# Tuning an antibody against a halocyanin domain

The target is a halocyanin domain-containing protein from Halobacteria: MYKTITSGRGNDYGNENETFDGWLDDVNNYTGVVDKMDVEQPEVVVGAEGNRGSFAFEPAAIKVSRGTTVKWVWTGEGGYHNVVDEGSSFESDLVQEEGSTFTHTFDSSGVYKYACTPHEALGMKGVIVVE

The starting antibody Fv, numbered sequentially along each chain (H: heavy, L: light; target residues unprefixed), is: VH: EVQLVESGGGVVQPGGSLRLSCAASGFTFEASIMHWVRQAPGKGLEWVSVIWYDGSRKYYADSVKGRFSISRDDSKNSLYLQMNSLRTEDTALYYCAKRTYLPYSGSPDGVYGILVWGQGTTVTVSS VL: QSVLTQPPSASGTPGQRVTISCSGSSSLIRKYAVNWYQQLPGTAPKLLIYSIDQRASGVPDRFSGSKSGTSASLAISGLQSEDEADYYCAAQLFGSRWVFGGGTKLTVL

Predicted starting complex, target first:
Amino acid sequence: MYKTITSGRGNDYGNENETFDGWLDDVNNYTGVVDKMDVEQPEVVVGAEGNRGSFAFEPAAIKVSRGTTVKWVWTGEGGYHNVVDEGSSFESDLVQEEGSTFTHTFDSSGVYKYACTPHEALGMKGVIVVE
Amino acid sequence: EVQLVESGGGVVQPGGSLRLSCAASGFTFEASIMHWVRQAPGKGLEWVSVIWYDGSRKYYADSVKGRFSISRDDSKNSLYLQMNSLRTEDTALYYCAKRTYLPYSGSPDGVYGILVWGQGTTVTVSS
Amino acid sequence: QSVLTQPPSASGTPGQRVTISCSGSSSLIRKYAVNWYQQLPGTAPKLLIYSIDQRASGVPDRFSGSKSGTSASLAISGLQSEDEADYYCAAQLFGSRWVFGGGTKLTVL
Repeated sequence: MYKTITSGRGNDYGNENETFDGWLDDVNNYTGVVDKMDVEQPEVVVGAEGNRGSFAFEPAAIKVSRGTTVKWVWTGEGGYHNVVDEGSSFESDLVQEEGSTFTHTFDSSGVYKYACTPHEALGMKGVIVVE
Repeated sequence: EVQLVESGGGVVQPGGSLRLSCAASGFTFEASIMHWVRQAPGKGLEWVSVIWYDGSRKYYADSVKGRFSISRDDSKNSLYLQMNSLRTEDTALYYCAKRTYLPYSGSPDGVYGILVWGQGTTVTVSS
Repeated sequence: QSVLTQPPSASGTPGQRVTISCSGSSSLIRKYAVNWYQQLPGTAPKLLIYSIDQRASGVPDRFSGSKSGTSASLAISGLQSEDEADYYCAAQLFGSRWVFGGGTKLTVL
């Protein structure tokens, strides 16, 4: 059923590994990749309930079209959070205030693994799949 | 209580090798993220390396990359640092450190990582 | 040179307020949480402040941490002779990597 996906930013349509090489194995709010290909500006909640506290990105994994701007929105829960790409193609400020936002436009296809750096070991991680 | 006891330090010539050990107790070692941090005499702290709890992720400071190798043996609750091609600038007190979490008082669920330190073991690289 | 920059020394007299700065290249301070450690002579570092402004257990309230723009600060009010020590800022990066500031030697006159 599952296919191995690359750990880089390769193009792997339609057959994604649900664990992304184990990246989401410890993410307890991960239930699968949510299709947002038809959404103009999909939103991801920062500090959602999950991972034994307010340590979640919700949804944990989304799929978007190239050229999509994704918006992260802070709940104000769980203390300070940031949004940091493994490959450093996007890095938010570290903020805690409810209603804070961060945006990034994804122009290149691939799999983007990201985390909240202070809470990475608690499972505060996400994935953006860009097709 | 967390206890971290470093050993294996000593005097070695430039170009030599040394293996440091850290015996850990008072926590679930196999679920921990472990670090080495060093401090040259009269100098500041320098982070050296980290190993994640299953050994799958390792990172090194640029100053030691390619020469040092971090490892762990969960059956012995032990962390290691293999140091090769040693240079005089590697002379330092080497601390074993564990990542732990403390609560954030401004949020009921907020926690933040910090380092808990051992006492250190001394490495001297000299002719 | 350290990615986090601290003044190499600071001084004050008992009862005064001293501030120690920690600045980063680019915008590192803005993006990552900062901890502060105190190191008394001949001892391992001890945590003072974590997550920018949280005091560790047992740390007097005359120690405080803050962040503004690209700089973090440790302030010590009501300076006491036992505050004479080295002080380090530190930031946790992706993958649980760490960077430390160069340290500040605080002298109490």

Nothing here is measured in a lab; every structure and every effect is a computed prediction.

## 1. H:S107→T and L:Q92→N

H:S107, in CDR-H3, grazes G78 and G79. L:Q92, in CDR-L3, hydrogen-bonds to the backbone of T117.

This mutant is classified as strongly affinity-reducing in the prediction, so the starting design remains the reference, our best so far. No reliable bound arrangement emerges. Threonine adds a branch and asparagine shortens the reach, but we cannot tell which matters.

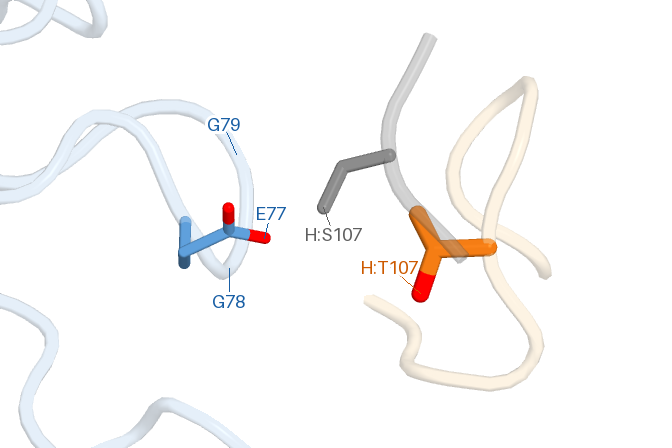
H:S107→T near E77, G78 and G79, with the mutant laid onto the earlier design's pose (old side chain gray, new orange, target residues blue). Only one of the repeated predictions is pictured each time, with dashes for its possible hydrogen bonds; the discussion ignores those that don't recur across predictions.

## 2. H:Y112→L and L:A33→L

H:Y112, in CDR-H3, lies against G79, Y80, P118 and H119 and hydrogen-bonds to the Y80 backbone. L:A33, in CDR-L1, only brushes L94.

When you put both changes into the binder, predicted affinity rises, and this mutant becomes the reference. H:L112 makes no lasting contact, while L:L33 packs against L94 and P118, and L:Y32 gains a hydrogen bond to E91. The larger side chain at L:33 plausibly covers a hydrophobic patch that alanine hardly reaches, though neither change is tested alone.

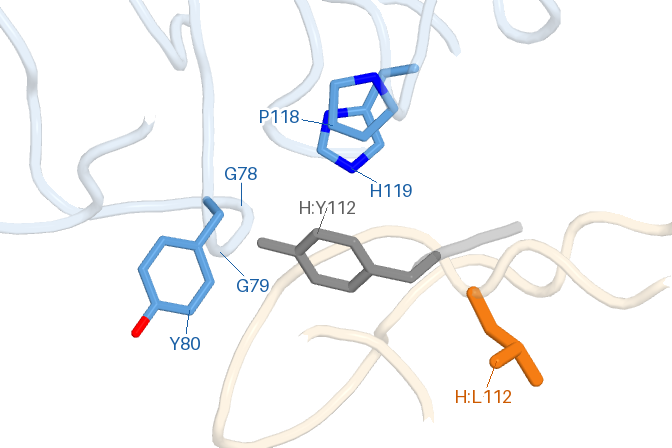
H:Y112→L, shown with G78, G79, Y80, P118 and H119.

## 3. H:I33→L

H:I33, in CDR-H1, makes only glancing contact with A121.

Predicted binding strength for this mutant is far lower than for the reference, which stays. Leucine touches A121 just as lightly, and L:L33 even gains packing on Y80, so the contacts do not explain the drop. Isoleucine's particular shape may support the neighboring loops.

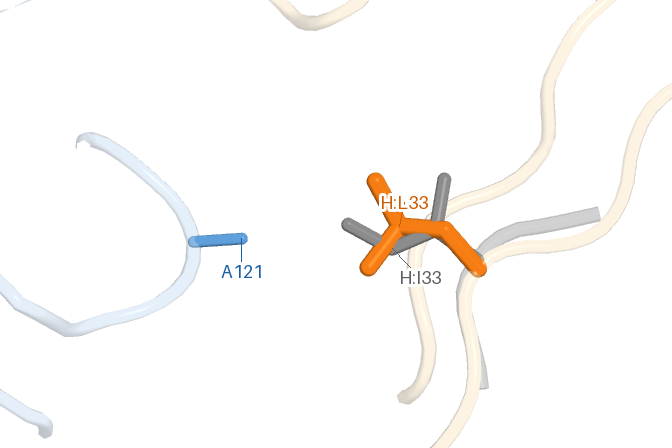
H:I33→L beside A121.

## 4. L:Q92→K

The glutamine that hydrogen-bonds to the T117 backbone is now changed on its own, to a longer, positively charged residue.

We annotate this change as strongly affinity-reducing in the prediction, and discard it. The complex has no dependable pose, so there are no new contacts to read. One possibility is that the surrounding antibody residues, as they stand, accommodate the extra charge poorly.

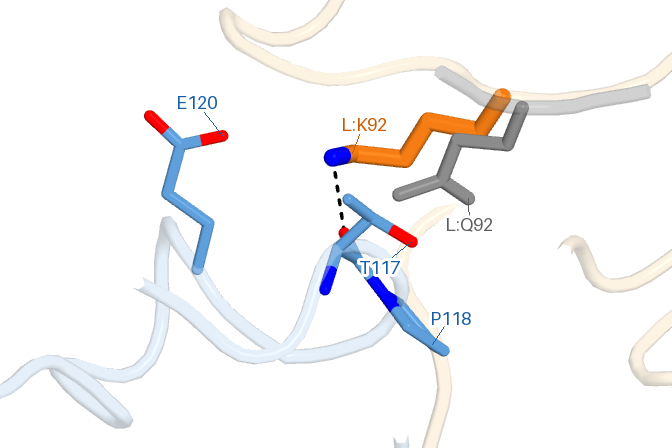
L:Q92→K, shown with T117, P118 and E120.

## 5. H:L115→D

H:L115, near the end of CDR-H3, has no persistent contact with the target.

Our model suggests that this change enhances recognition, and the mutant becomes the reference. Aspartate makes no persistent contact either, so any benefit is presumably indirect. It may help position the loop, perhaps through the nearby positive charges of H:K98 and H:R99.

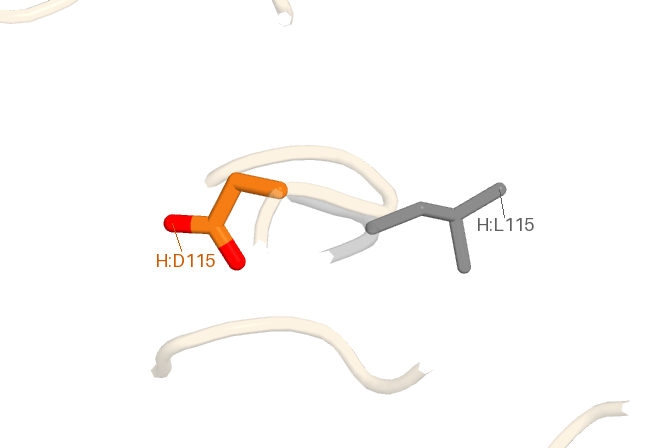
H:L115→D, with no target residue close enough to draw.

## 6. L:Y32→K

L:Y32, in CDR-L1, hydrogen-bonds to E91 and packs against T117.

Lysine here seems to diminish predicted affinity sharply, and is not kept. It forms a salt bridge with E91, but neighboring L:K31 loses its own bridge to that residue. Tyrosine's packing on T117 disappears, and L:F94 trades T117 for E120. The mutant apparently just relocates a salt bridge while giving up the ring's surface contact.

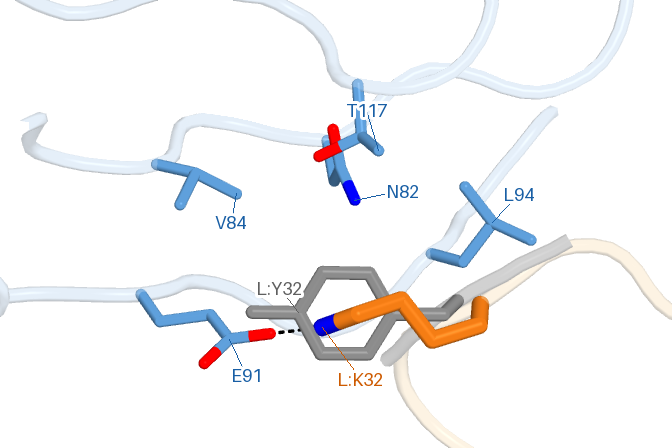
L:Y32→K, shown with N82, V84, E91, L94 and T117.

## 7. H:R57→F and H:D109→W

H:R57, in CDR-H2, packs against W23 and forms a salt bridge with E120, though it sits near the like-charged K125. H:D109, in CDR-H3, skims F55, G78, G79 and H119.

The predicted classification of this mutant is affinity-reducing, so the reference stands. H:F57 keeps the W23 packing but cannot pair with E120. H:W109 hydrogen-bonds to H119 through its backbone, and L:K31 gains contacts with the E91 backbone and S92. The lost salt bridge may outweigh these gains, but the bulky tryptophan could also be responsible.

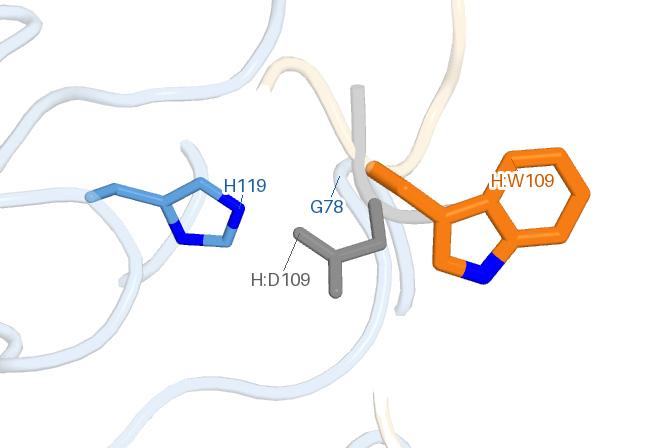
H:D109→W beside G78 and H119.

## 8. H:I33→G

We return to the isoleucine that grazes A121, this time removing its side chain.

With glycine in the binder, predicted affinity falls steeply, and isoleucine stays. The A121 contact goes, as do the H:Y53 hydrogen bond to D26 and the H:V111 packing on L122, although L:F94 gains contact with E120. Since leucine also fares badly, H:I33 probably acts as a precisely shaped support for the loops around it.

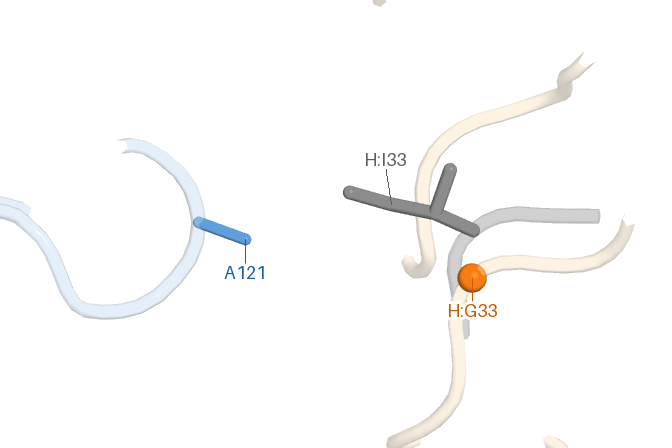
H:I33→G beside A121.

## 9. H:Y104→G

In the current reference, H:Y104 of CDR-H3 packs against R52 and hydrogen-bonds to it.

Predicted binding strength for this mutant is about level with the reference, which we retain. Glycine keeps only a faint contact with R52. The tyrosine's interactions seem to contribute little overall, perhaps because water competes well for an exposed arginine.

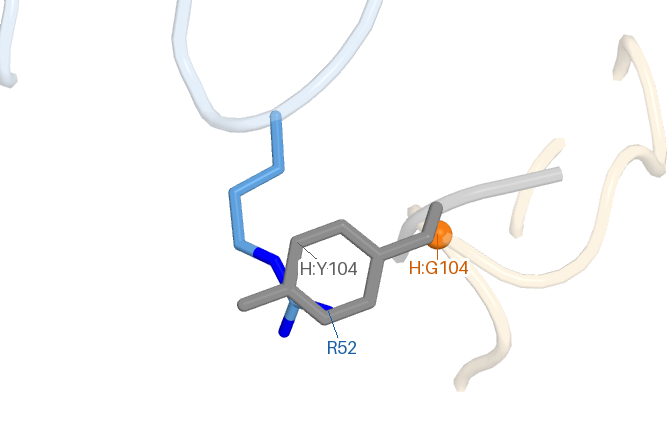
H:Y104→G beside R52.

## 10. H:P108→Y

H:P108, in CDR-H3, shares a backbone-to-backbone hydrogen bond with G79.

The predicted annotation here is roughly affinity-neutral, and the change is not adopted. Tyrosine merely brushes F55 and G78. The G79 bond is lost, as is the bond from L:Q92 to T117. Neither appears essential, so losing the latter is unlikely to be the whole explanation for mutants 1 and 4.

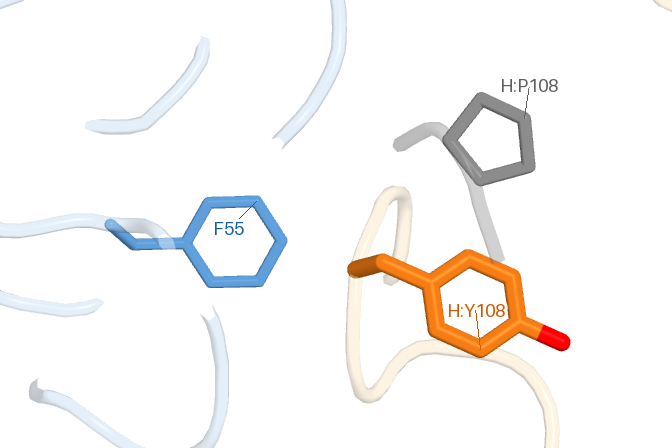
H:P108→Y near F55, with the old binder laid onto the new pose.

## 11. L:Y32→N

The tyrosine that bonds to E91 and rests on T117 is now replaced with a small, neutral, polar residue.

Our model suggests that this greatly hinders recognition, so the reference is unchanged. Asparagine makes no bond to E91 and only grazes L94 and T117, and L:F94 again loses its T117 packing. Together with the lysine mutant, this suggests that the ring both covers the target and steadies L:F94.

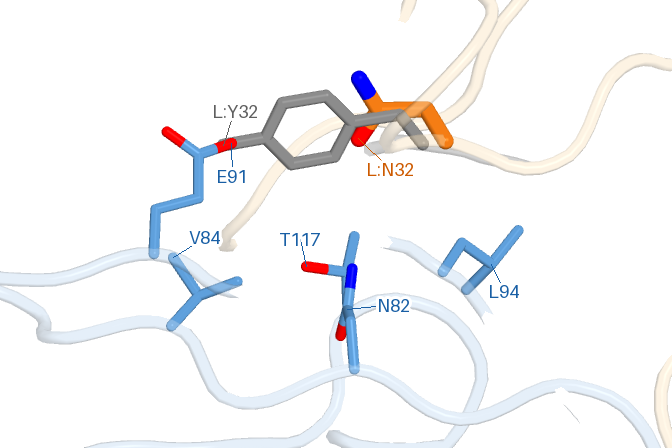
L:Y32→N, shown with N82, V84, E91, L94 and T117.

## 12. H:P103→A and L:I52→Y

H:P103, in CDR-H3, packs against R52. L:I52, in CDR-L2, packs against Y80.

The pair seems to diminish predicted affinity severely, and is dropped. Yet H:A103 now contacts L122, L:Y52 reaches both Y80 and L94, and framework residue L:K67 also meets Y80. These contacts do not account for the result. Alanine may loosen the loop, or tyrosine may crowd its site; we cannot separate the two.

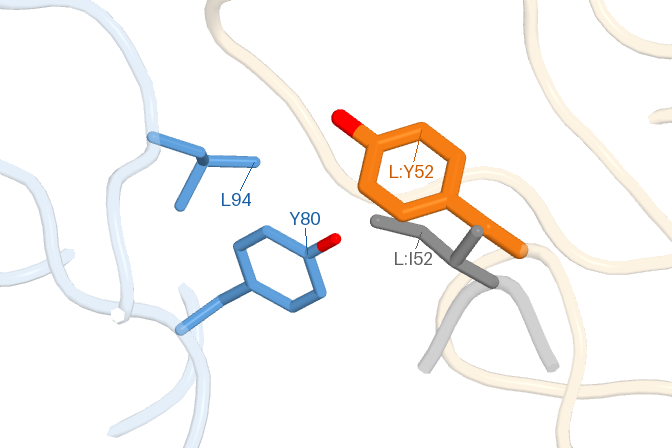
L:I52→Y beside Y80 and L94.

## 13. H:Y53→I and L:F94→L

H:Y53, in CDR-H2, hydrogen-bonds to D26. L:F94, in CDR-L3, lies across W23, V84, E86, A115 and T117.

This mutant is classified as about affinity-neutral in the prediction, and the reference stays. H:I53 has no lasting target contact. The leucine at L:94 loses W23, keeps the other partners and adds E120. Unless the changes offset each other, the D26 bond is dispensable and a nonaromatic hydrophobic residue can serve at L:94.

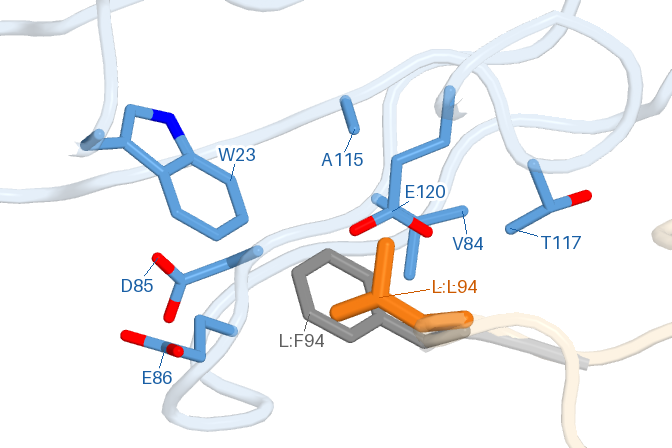
L:F94→L, shown with W23, V84, D85, E86, A115, T117 and E120.

## 14. H:R99→E and L:Q92→K

H:R99, in CDR-H3, lightly touches P118. L:Q92 hydrogen-bonds to the T117 backbone.

When you put these changes into the binder, predicted affinity rises, and the mutant becomes the reference. L:K92 hydrogen-bonds to the P118 backbone, while H:E99 makes no sustained target contact. H:P103 gains packing on F55 and L122, H:D109 settles against G78, and H:V111 leaves L122.

Recall that the same lysine is strongly unfavorable in mutant 4. Replacing a nearby arginine with glutamate may turn repulsion into attraction and let lysine reach the target. However, H:D115 is also absent from mutant 4, so we cannot credit the glutamate alone.

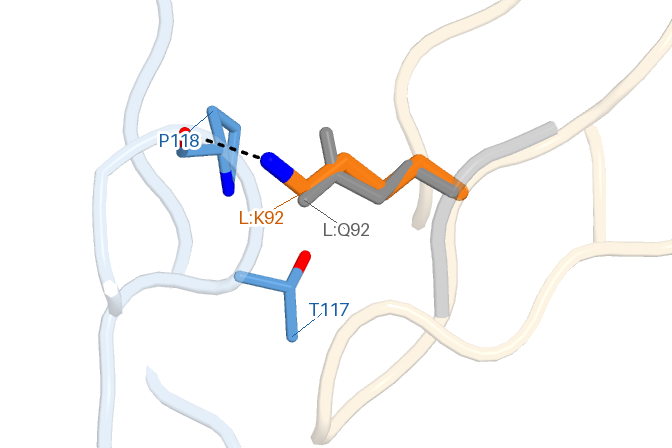
L:Q92→K beside T117 and P118.

## What the predictions favor

Mutant 14 is the best design overall, with a confidently modelled interface and far better predicted binding than the start. It carries H:R99→E, H:Y112→L, H:L115→D, L:A33→L and L:Q92→K.

Its sequence is: VH: EVQLVESGGGVVQPGGSLRLSCAASGFTFEASIMHWVRQAPGKGLEWVSVIWYDGSRKYYADSVKGRFSISRDDSKNSLYLQMNSLRTEDTALYYCAKETYLPYSGSPDGVLGIDVWGQGTTVTVSS VL: QSVLTQPPSASGTPGQRVTISCSGSSSLIRKYLVNWYQQLPGTAPKLLIYSIDQRASGVPDRFSGSKSGTSASLAISGLQSEDEADYYCAAKLFGSRWVFGGGTKLTVL

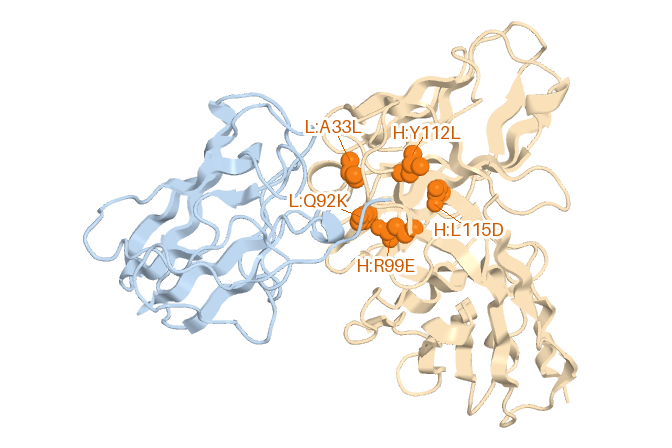
The whole final complex, with the target pale blue, the binder pale orange and side chains that differ from the start as orange spheres.

The predictions favor a light chain that combines hydrophobic packing with well-placed polar groups. Keep tyrosine at L:32 for V84, T117 and E91. Use leucine at L:33 against Y80, L94 and P118, and phenylalanine, or possibly leucine, at L:94 over V84 and A115. Positive side chains meet the target's acids: L:R30 pairs with D93, L:K31 with E91 and H:R57 with E120, though none is changed alone.

In the heavy chain, H:W52 and H:Y101 cover the helix around A121, and H:P103 covers F55 and L122. The predictions also favor residues that seem to work indirectly, namely isoleucine at H:33 and aspartate at H:115. H:104 and H:108 tolerate the substitutions tried.

Avoid trading away the ring at L:32, reshaping H:33, or placing lysine at L:92 without the acidic residues at H:99 and H:115. Be wary of the combinations in mutants 1, 7 and 12, and do not assume that extra contacts mean stronger predicted binding.